# Redesigning a nanobody against the mRNA interferase HigB

HigB is a bacterial toxin that cleaves messenger RNA. The site in question combines a strand at the start of its chain with a helical surface, where hydrophobic side chains lie among lysines and arginines.

HigB sequence: MRVISKKALLDFIKRHPGARSALLTWYSLAQACLAYGYNDLKQTFAGVDYVPPQYTVFDVGGNRFRIVAAIHYNRQSIFVRHVMTHAEYDLWTRKNLNS

Starting nanobody: DVQLVESGGGLVQAGGSLRVSCAASGRTDEISAMGWFRQAPGKEREFVAAIRWRSGSTYYADSVKGRFTISRDSAKNTVYLQMNSLKPEDTAVYYCAADVLFESINLEYEDAYDYWGQGTQVTVSS

Structure prediction before any mutation:
Amino acid sequence: MRVISKKALLDFIKRHPGARSALLTWYSLAQACLAYGYNDLKQTFAGVDYVPPQYTVFDVGGNRFRIVAAIHYNRQSIFVRHVMTHAEYDLWTRKNLNS
Amino acid sequence: DVQLVESGGGLVQAGGSLRVSCAASGRTDEISAMGWFRQAPGKEREFVAAIRWRSGSTYYADSVKGRFTISRDSAKNTVYLQMNSLKPEDTAVYYCAADVLFESINLEYEDAYDYWGQGTQVTVSS
């Protein structure tokens, strides 16, 4: 699938250099992945959840980091919305998903 | 960050040749590929050519195959586009682009590239 855009990944690595290896691995898997729905993703990504109404959240780097994406399966595109530490993601969910 | 500066654009007669260059500066150690795109007036920007930095593998749009050659000088962090047998249809602003850190599978798409130059005008007169 196409990953759009890498800018969020690059910016996160500047703030958190320890994420470099995990994000490189995630990016490689995401590009090679052919998925036509959330259930197909779960066969490639063990740490992935669907979060209504339109988010898919990837657990990367041994649960240290989260990638929040919007996925357009018909276009084979993954739109990276946020890249966060586990703690940042917990704050984000309180502000954005449960309200 | 990476800064890209194109040079070598200009006016050339049909059938002529021109070489454009793009020098990368800043954090260039993580460049994985560089490419050329072009945009003619009133048209969408289109892929021209790309080169993978480590392997040297090259990719061309069908419209330029056999006429254009992309090459690199890794020591200078510079990519070149040699344009031969130029046609009026090649008239465009030529943009340099760099794919950094994350190695993109499909180099013909604009979203594969993280940094862009300002462009250099190439005009082919008939």

Residues are numbered sequentially along each chain, without an antibody numbering scheme. The nanobody reaches the site mostly through CDR3, its third binding loop. Every structure here is computed, and every verdict on binding comes from a prediction rather than a measurement. Each trial is compared with the parent sequence, the best design so far.

## Glu30Lys/Phe102Tyr

What does Glu30Lys/Phe102Tyr do to the starting design? It ranks far lower, and the model cannot place it reliably. In the parent, Glu30 in CDR1 forms a salt bridge with HigB's Arg20, while Phe102 in CDR3 lies against Lys6, Leu9, Leu10, Ile13, Leu23, Leu24 and Tyr27. Lysine would face a like charge, and tyrosine would bring a hydroxyl into a greasy patch. Either could hurt.

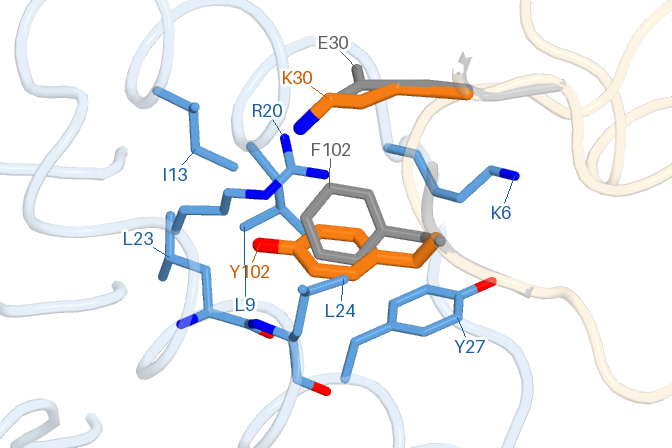
Glu30Lys/Phe102Tyr laid onto the parent's pose near HigB's Arg20, Leu23 and Tyr27, with old side chains gray, new ones orange and target residues blue. These views use one predicted model apiece and draw its polar contacts as dashes; the text goes by what most predictions agree on, which may be fewer bonds.

## Tyr109Trp

Does a larger ring, Tyr109Trp, matter in CDR3? The ranking barely moves, so the parent stays. Both rings rest against HigB's Arg2, as aromatic faces often do with arginine. The nanobody's Asp114 stops packing against target Lys6, at no evident cost.

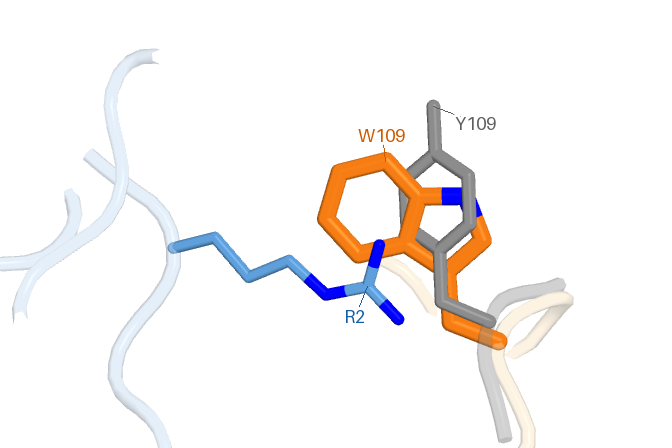
Tyr109Trp beside HigB's Arg2.

## Glu103Lys

How does the charge reversal Glu103Lys fare? It underperforms in silico. Glu103 makes a backbone hydrogen bond to HigB's Gln31, which lysine could also make, yet the variant has no dependable placement. The contacts don't explain this, though repulsion from the target's lysines is possible.

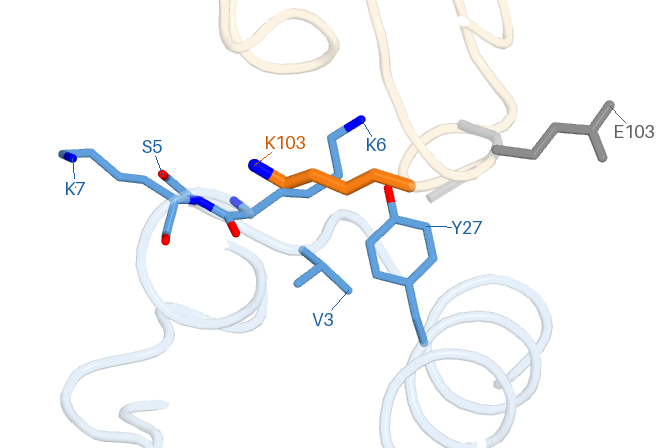
Glu103Lys laid onto the parent's pose near HigB's Lys6, Lys7 and Tyr27.

## Leu101Phe/Tyr109Trp

What about two bigger side chains, Leu101Phe/Tyr109Trp? The result is a predicted loss, with an uncertain binding position. The parent's Leu101 nestles against HigB's Leu10 and Leu24. Since Trp109 alone is neutral, suspicion falls on phenylalanine, which may be too bulky here.

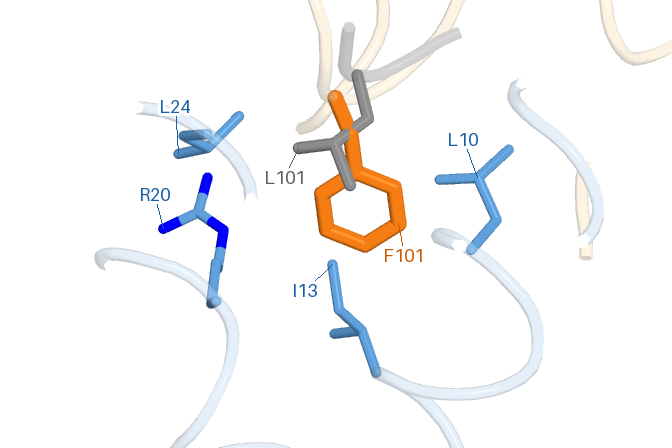
Leu101Phe near HigB's Leu10, Ile13, Arg20 and Leu24.

## Phe102Val/Ser104Tyr

Can the ring move along the loop, as in Phe102Val/Ser104Tyr? This variant ranks far lower and finds no convincing pose. Valine probably covers less of the hydrophobic patch, while tyrosine is unlikely to reproduce Ser104's hydrogen bonds to HigB's Lys6 and Tyr27. The two effects cannot be separated.

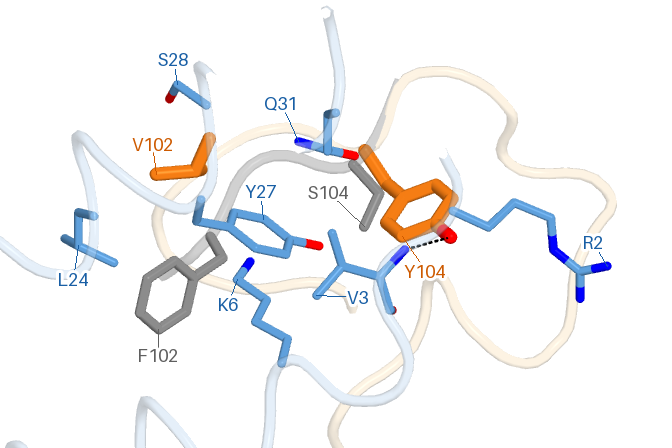
Phe102Val/Ser104Tyr near HigB's Lys6, Leu24, Tyr27 and Gln31.

## Arg54Ser/Ala112Ser

What follows from two serines, Arg54Ser/Ala112Ser? The modelled interaction gets weaker, and its geometry becomes unclear. Arg54 in CDR2 has no lasting contact with the target, and Ala112 hydrogen-bonds to HigB's Lys6 through its backbone. Neither contact pattern accounts for the loss.

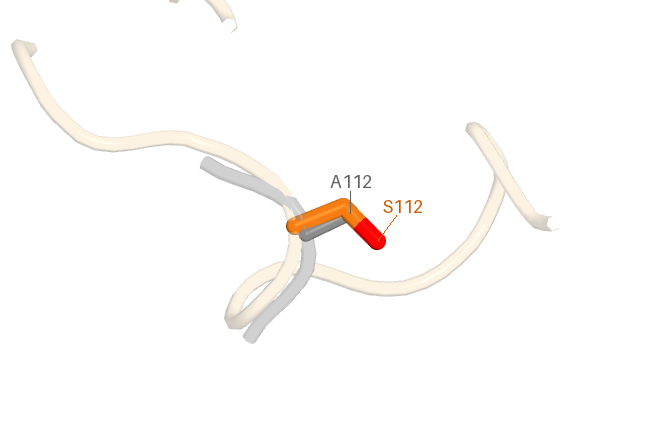
Ala112Ser, with no target residue close enough to draw.

## Asp99Tyr

Is Asp99Tyr tolerated in CDR3? It is predicted to bind far more weakly, with no trustworthy pose. The parent's Asp99 forms a salt bridge with HigB's Lys6. Tyrosine removes the charge and adds bulk, and as the only change it suggests that this small acid matters greatly.

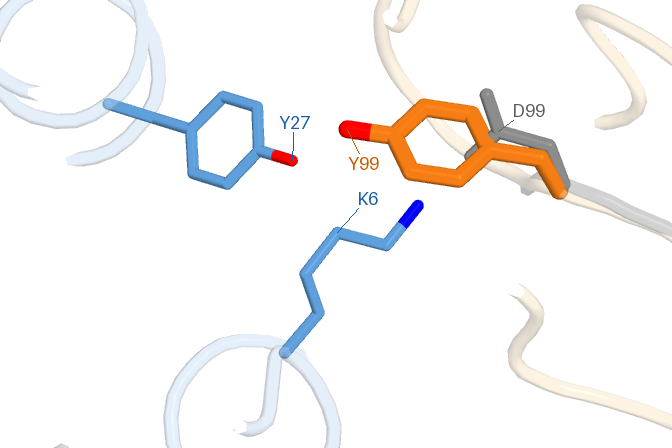
Asp99Tyr laid onto the parent's pose near HigB's Lys6 and Tyr27.

## Glu30Asp/Ile105Lys

Where does Glu30Asp/Ile105Lys land? It ranks about level with the parent, which is kept. The shorter Asp30 still pairs with HigB's Arg20. Lys105 gives up isoleucine's packing against target Gln31 but holds the backbone hydrogen bond, so that packing may be dispensable.

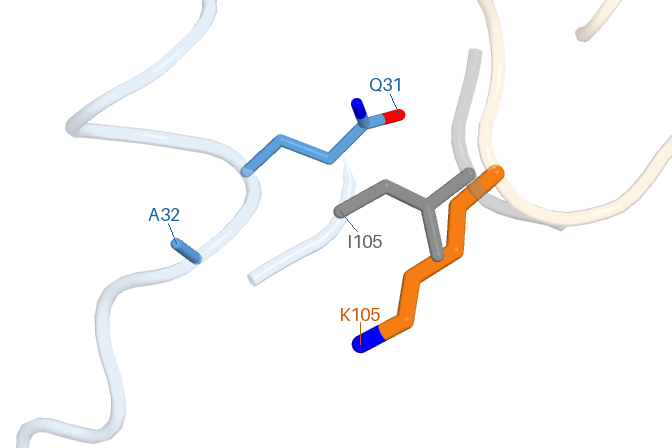
Ile105Lys beside HigB's Gln31 and Ala32.

## Asp111Glu

Does lengthening an acid with Asp111Glu make a difference? Predicted binding is essentially unchanged, and the change is not adopted. Both acids form a salt bridge with HigB's Arg2, whose flexible side chain can presumably accommodate either length.

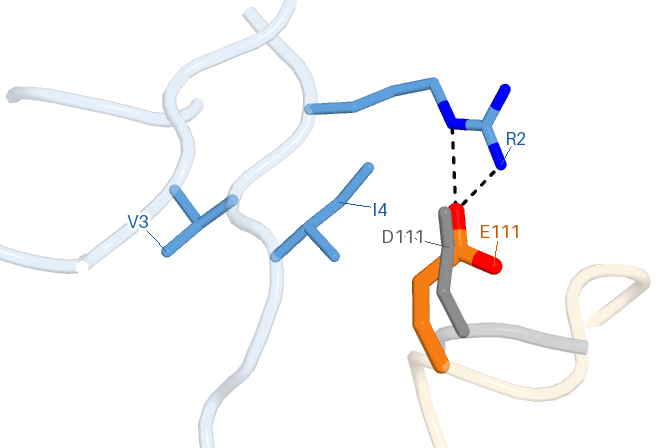
Asp111Glu beside HigB's Arg2, Val3 and Ile4.

## Phe102Ser

What happens with Phe102Ser alone? It ranks lower, and the model no longer settles on a placement. Small, polar serine cannot replace a ring lying across HigB's leucines, Ile13 and Tyr27, so lost hydrophobic burial is the likely cause.

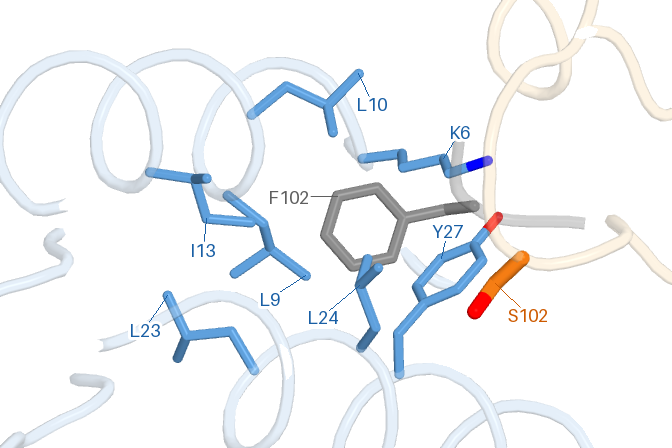
Phe102Ser facing HigB's Leu9, Leu10, Ile13, Leu23, Leu24 and Tyr27.

## Asp99Lys/Tyr109Trp

How does Asp99Lys/Tyr109Trp compare? It brings a large predicted loss and no reliable pose. Lysine puts a positive charge where the nanobody paired with HigB's positive Lys6. With Trp109 harmless alone, the broken salt bridge is the likelier explanation, consistent with Asp99Tyr.

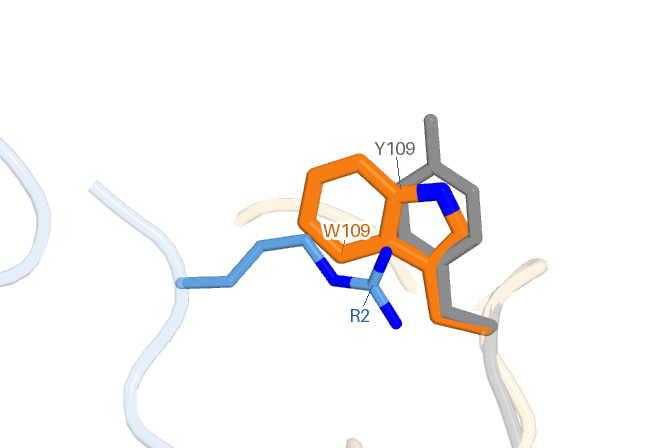
Tyr109Trp beside HigB's Arg2, with the variant laid onto the parent's pose.

## Leu101Val/Ile105His

What comes of Leu101Val/Ile105His? It outperforms the parent in silico and becomes the new parent sequence. Val101 still touches HigB's Leu10 but no longer Leu24, and His105 keeps both the packing and the backbone hydrogen bond with Gln31. The nanobody's Asp114 loses its packing on Lys6. These contacts offer no clear reason for the gain, and neither change can claim it alone.

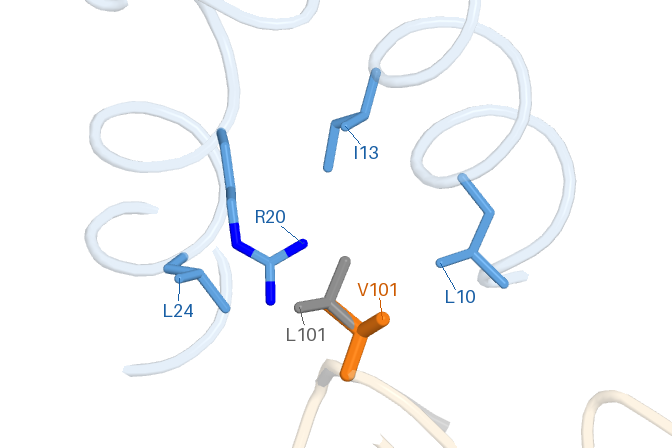
Leu101Val near HigB's Leu10, Ile13, Arg20 and Leu24.

## His105Ser/Tyr109Trp

And His105Ser/Tyr109Trp? The modelled interaction gets stronger, and both changes are carried forward. Ser105 keeps the backbone bond to HigB's Gln31 and trades packing for a further hydrogen bond, a natural match for an amide. Trp109 lies against Arg2 as tyrosine did. The new bond may help, but serine is not tested alone.

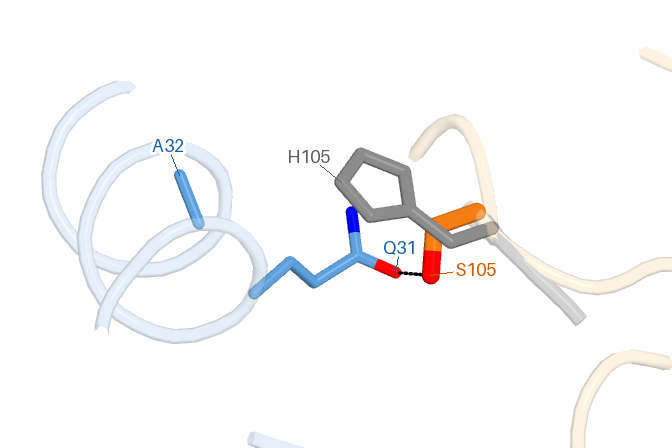
His105Ser beside HigB's Gln31 and Ala32.

## Ser104Val

What does replacing a hydroxyl through Ser104Val do? The variant is predicted to bind more tightly and takes over as parent. Ser104's hydrogen bonds to HigB's Lys6 and Tyr27 give way to valine packing against Lys6. A compact nonpolar group along the lysine's hydrocarbon stem may be worth more than polar bonds that compete with water.

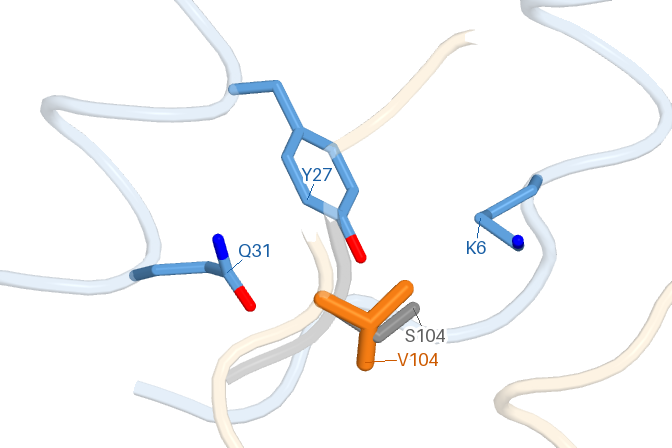
Ser104Val near HigB's Lys6, Tyr27 and Gln31.

## Asp99Ser/Asp111Arg

Can two acids be exchanged in Asp99Ser/Asp111Arg? The design ranks far lower, with no clear binding position. The parent's salt bridges to HigB's Lys6 and Arg2 both lose their acid, and Arg111 would face another arginine. Poorer charge matching is a plausible cause, though each change's share is unknown.

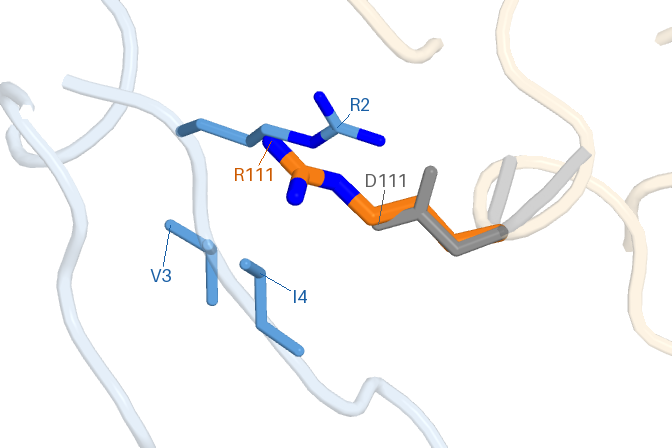
Asp111Arg laid onto the parent's pose near HigB's Arg2, Val3 and Ile4.

## Phe102Met/Ser105Met

How do the flexible side chains of Phe102Met/Ser105Met perform? They underperform by a wide margin in silico. Met102 stays on the hydrophobic patch but misses HigB's Leu10 and Ile13, while Met105 swaps serine's extra hydrogen bond to Gln31 for packing. The loop also seems to shift: its Val100 leaves Leu10, and backbone bonds to Lys6 appear at 100 and 102 while Ala112's disappears. Both changes may contribute.

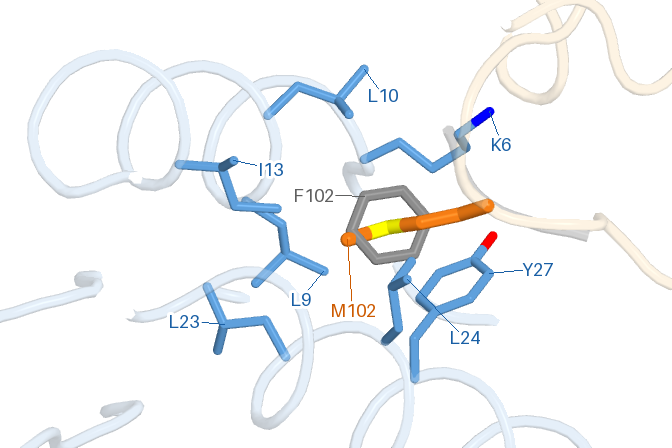
Phe102Met against HigB's Lys6, Leu9, Leu10, Ile13, Leu23, Leu24 and Tyr27.

## Phe102Leu/Trp109Tyr

What about Phe102Leu/Trp109Tyr? The modelled interaction gets much weaker. Leu102 falls short of HigB's Ile13 and Leu23, and the nanobody's Val100 again leaves Leu10, although both gain backbone bonds to Lys6. Tyr109 still rests on Arg2. Given the earlier tie between the two rings at 109, incomplete filling by leucine is the more likely cause.

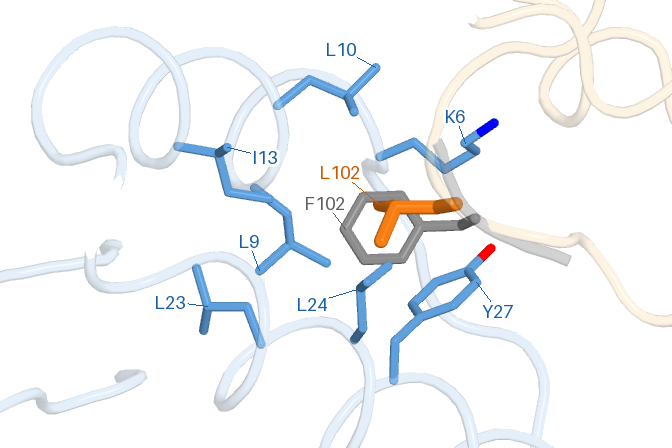
Phe102Leu against HigB's Lys6, Leu9, Leu10, Ile13, Leu23, Leu24 and Tyr27.

## Val101Asn/Asp111Glu

Where does Val101Asn/Asp111Glu rank? Far lower, and its placement is uncertain. In the current parent, Val101 packs against HigB's Leu10 and Arg20, and asparagine puts a polar amide on that contact. Glu111 was neutral in an earlier parent, which points tentatively to position 101.

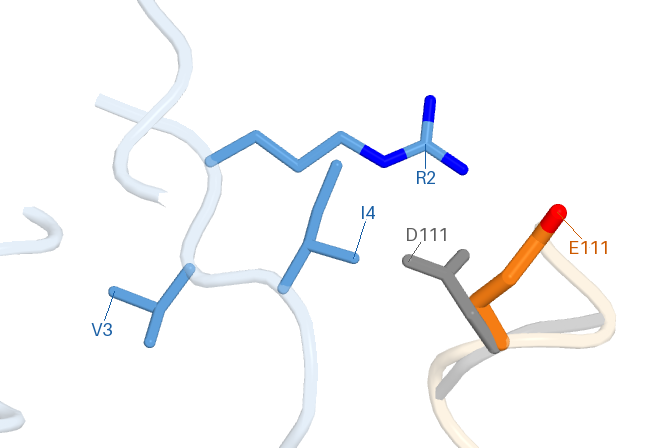
Asp111Glu laid onto the parent's pose near HigB's Arg2, Val3 and Ile4.

## Trp109Asp/Tyr115Arg

What is the effect of two new charges, Trp109Asp/Tyr115Arg? The outcome is a large predicted loss. Asp109 forms a salt bridge with HigB's Arg2 in place of ring packing, and the nanobody's Val104 picks up Tyr27. Tyr115 only grazed target Lys14, and Arg115 makes no persistent contact. Losing the ring or adding a positive charge near Lys14 could outweigh the new bridge.

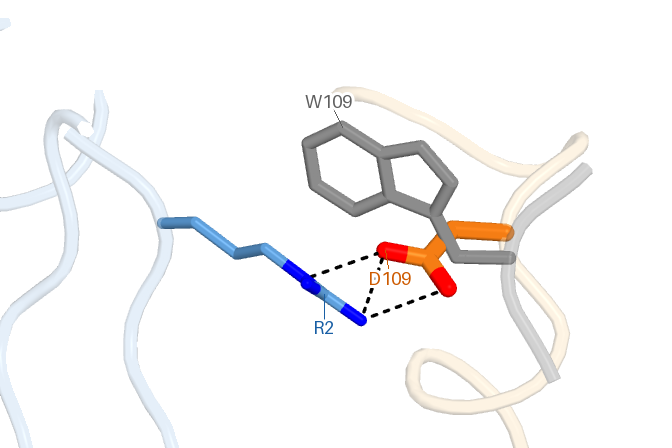
Trp109Asp beside HigB's Arg2.

## What HigB wants from a binder

The best design carries Leu101Val/Ser104Val/Ile105Ser/Tyr109Trp, all in CDR3. It ranks far higher than the start, although its modelled interface is only moderately certain.

Final nanobody: DVQLVESGGGLVQAGGSLRVSCAASGRTDEISAMGWFRQAPGKEREFVAAIRWRSGSTYYADSVKGRFTISRDSAKNTVYLQMNSLKPEDTAVYYCAADVVFEVSNLEWEDAYDYWGQGTQVTVSS

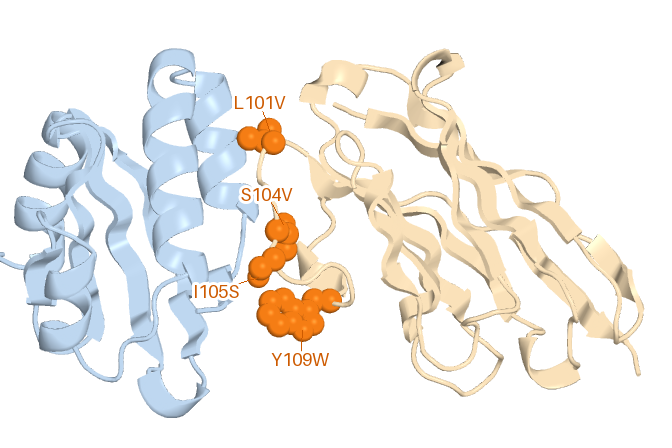
The final complex, with HigB pale blue, the nanobody pale orange and the changed side chains as orange spheres.

The predictions favor a hydrophobic center ringed by acids. Phe102 covers the patch formed by HigB's Leu9, Leu10, Ile13, Leu23, Leu24 and Tyr27, and every variant that replaces it ranks lower. Beside it, small nonpolar side chains appear to suit the nanobody's positions 101 and 104, against target Leu10 and Lys6.

Around that center, nanobody Asp99 and Asp114 pair with HigB's Lys6, Asp111 with Arg2, Glu30 with Arg20, and the framework's Asp1 with Lys14. Asp99 has the strongest support, while either acid seems acceptable at 30 and 111. An aromatic ring at 109 lies against target Arg2. Positions 103 and 105 hold Gln31 through their backbones, and 105 accepts varied side chains, with serine adding a hydrogen bond.

The predictions argue against giving up Phe102 or Asp99, placing a bulky ring or polar amide at 101, and turning the loop's acids, including Glu103, into positive charges near this lysine- and arginine-rich site.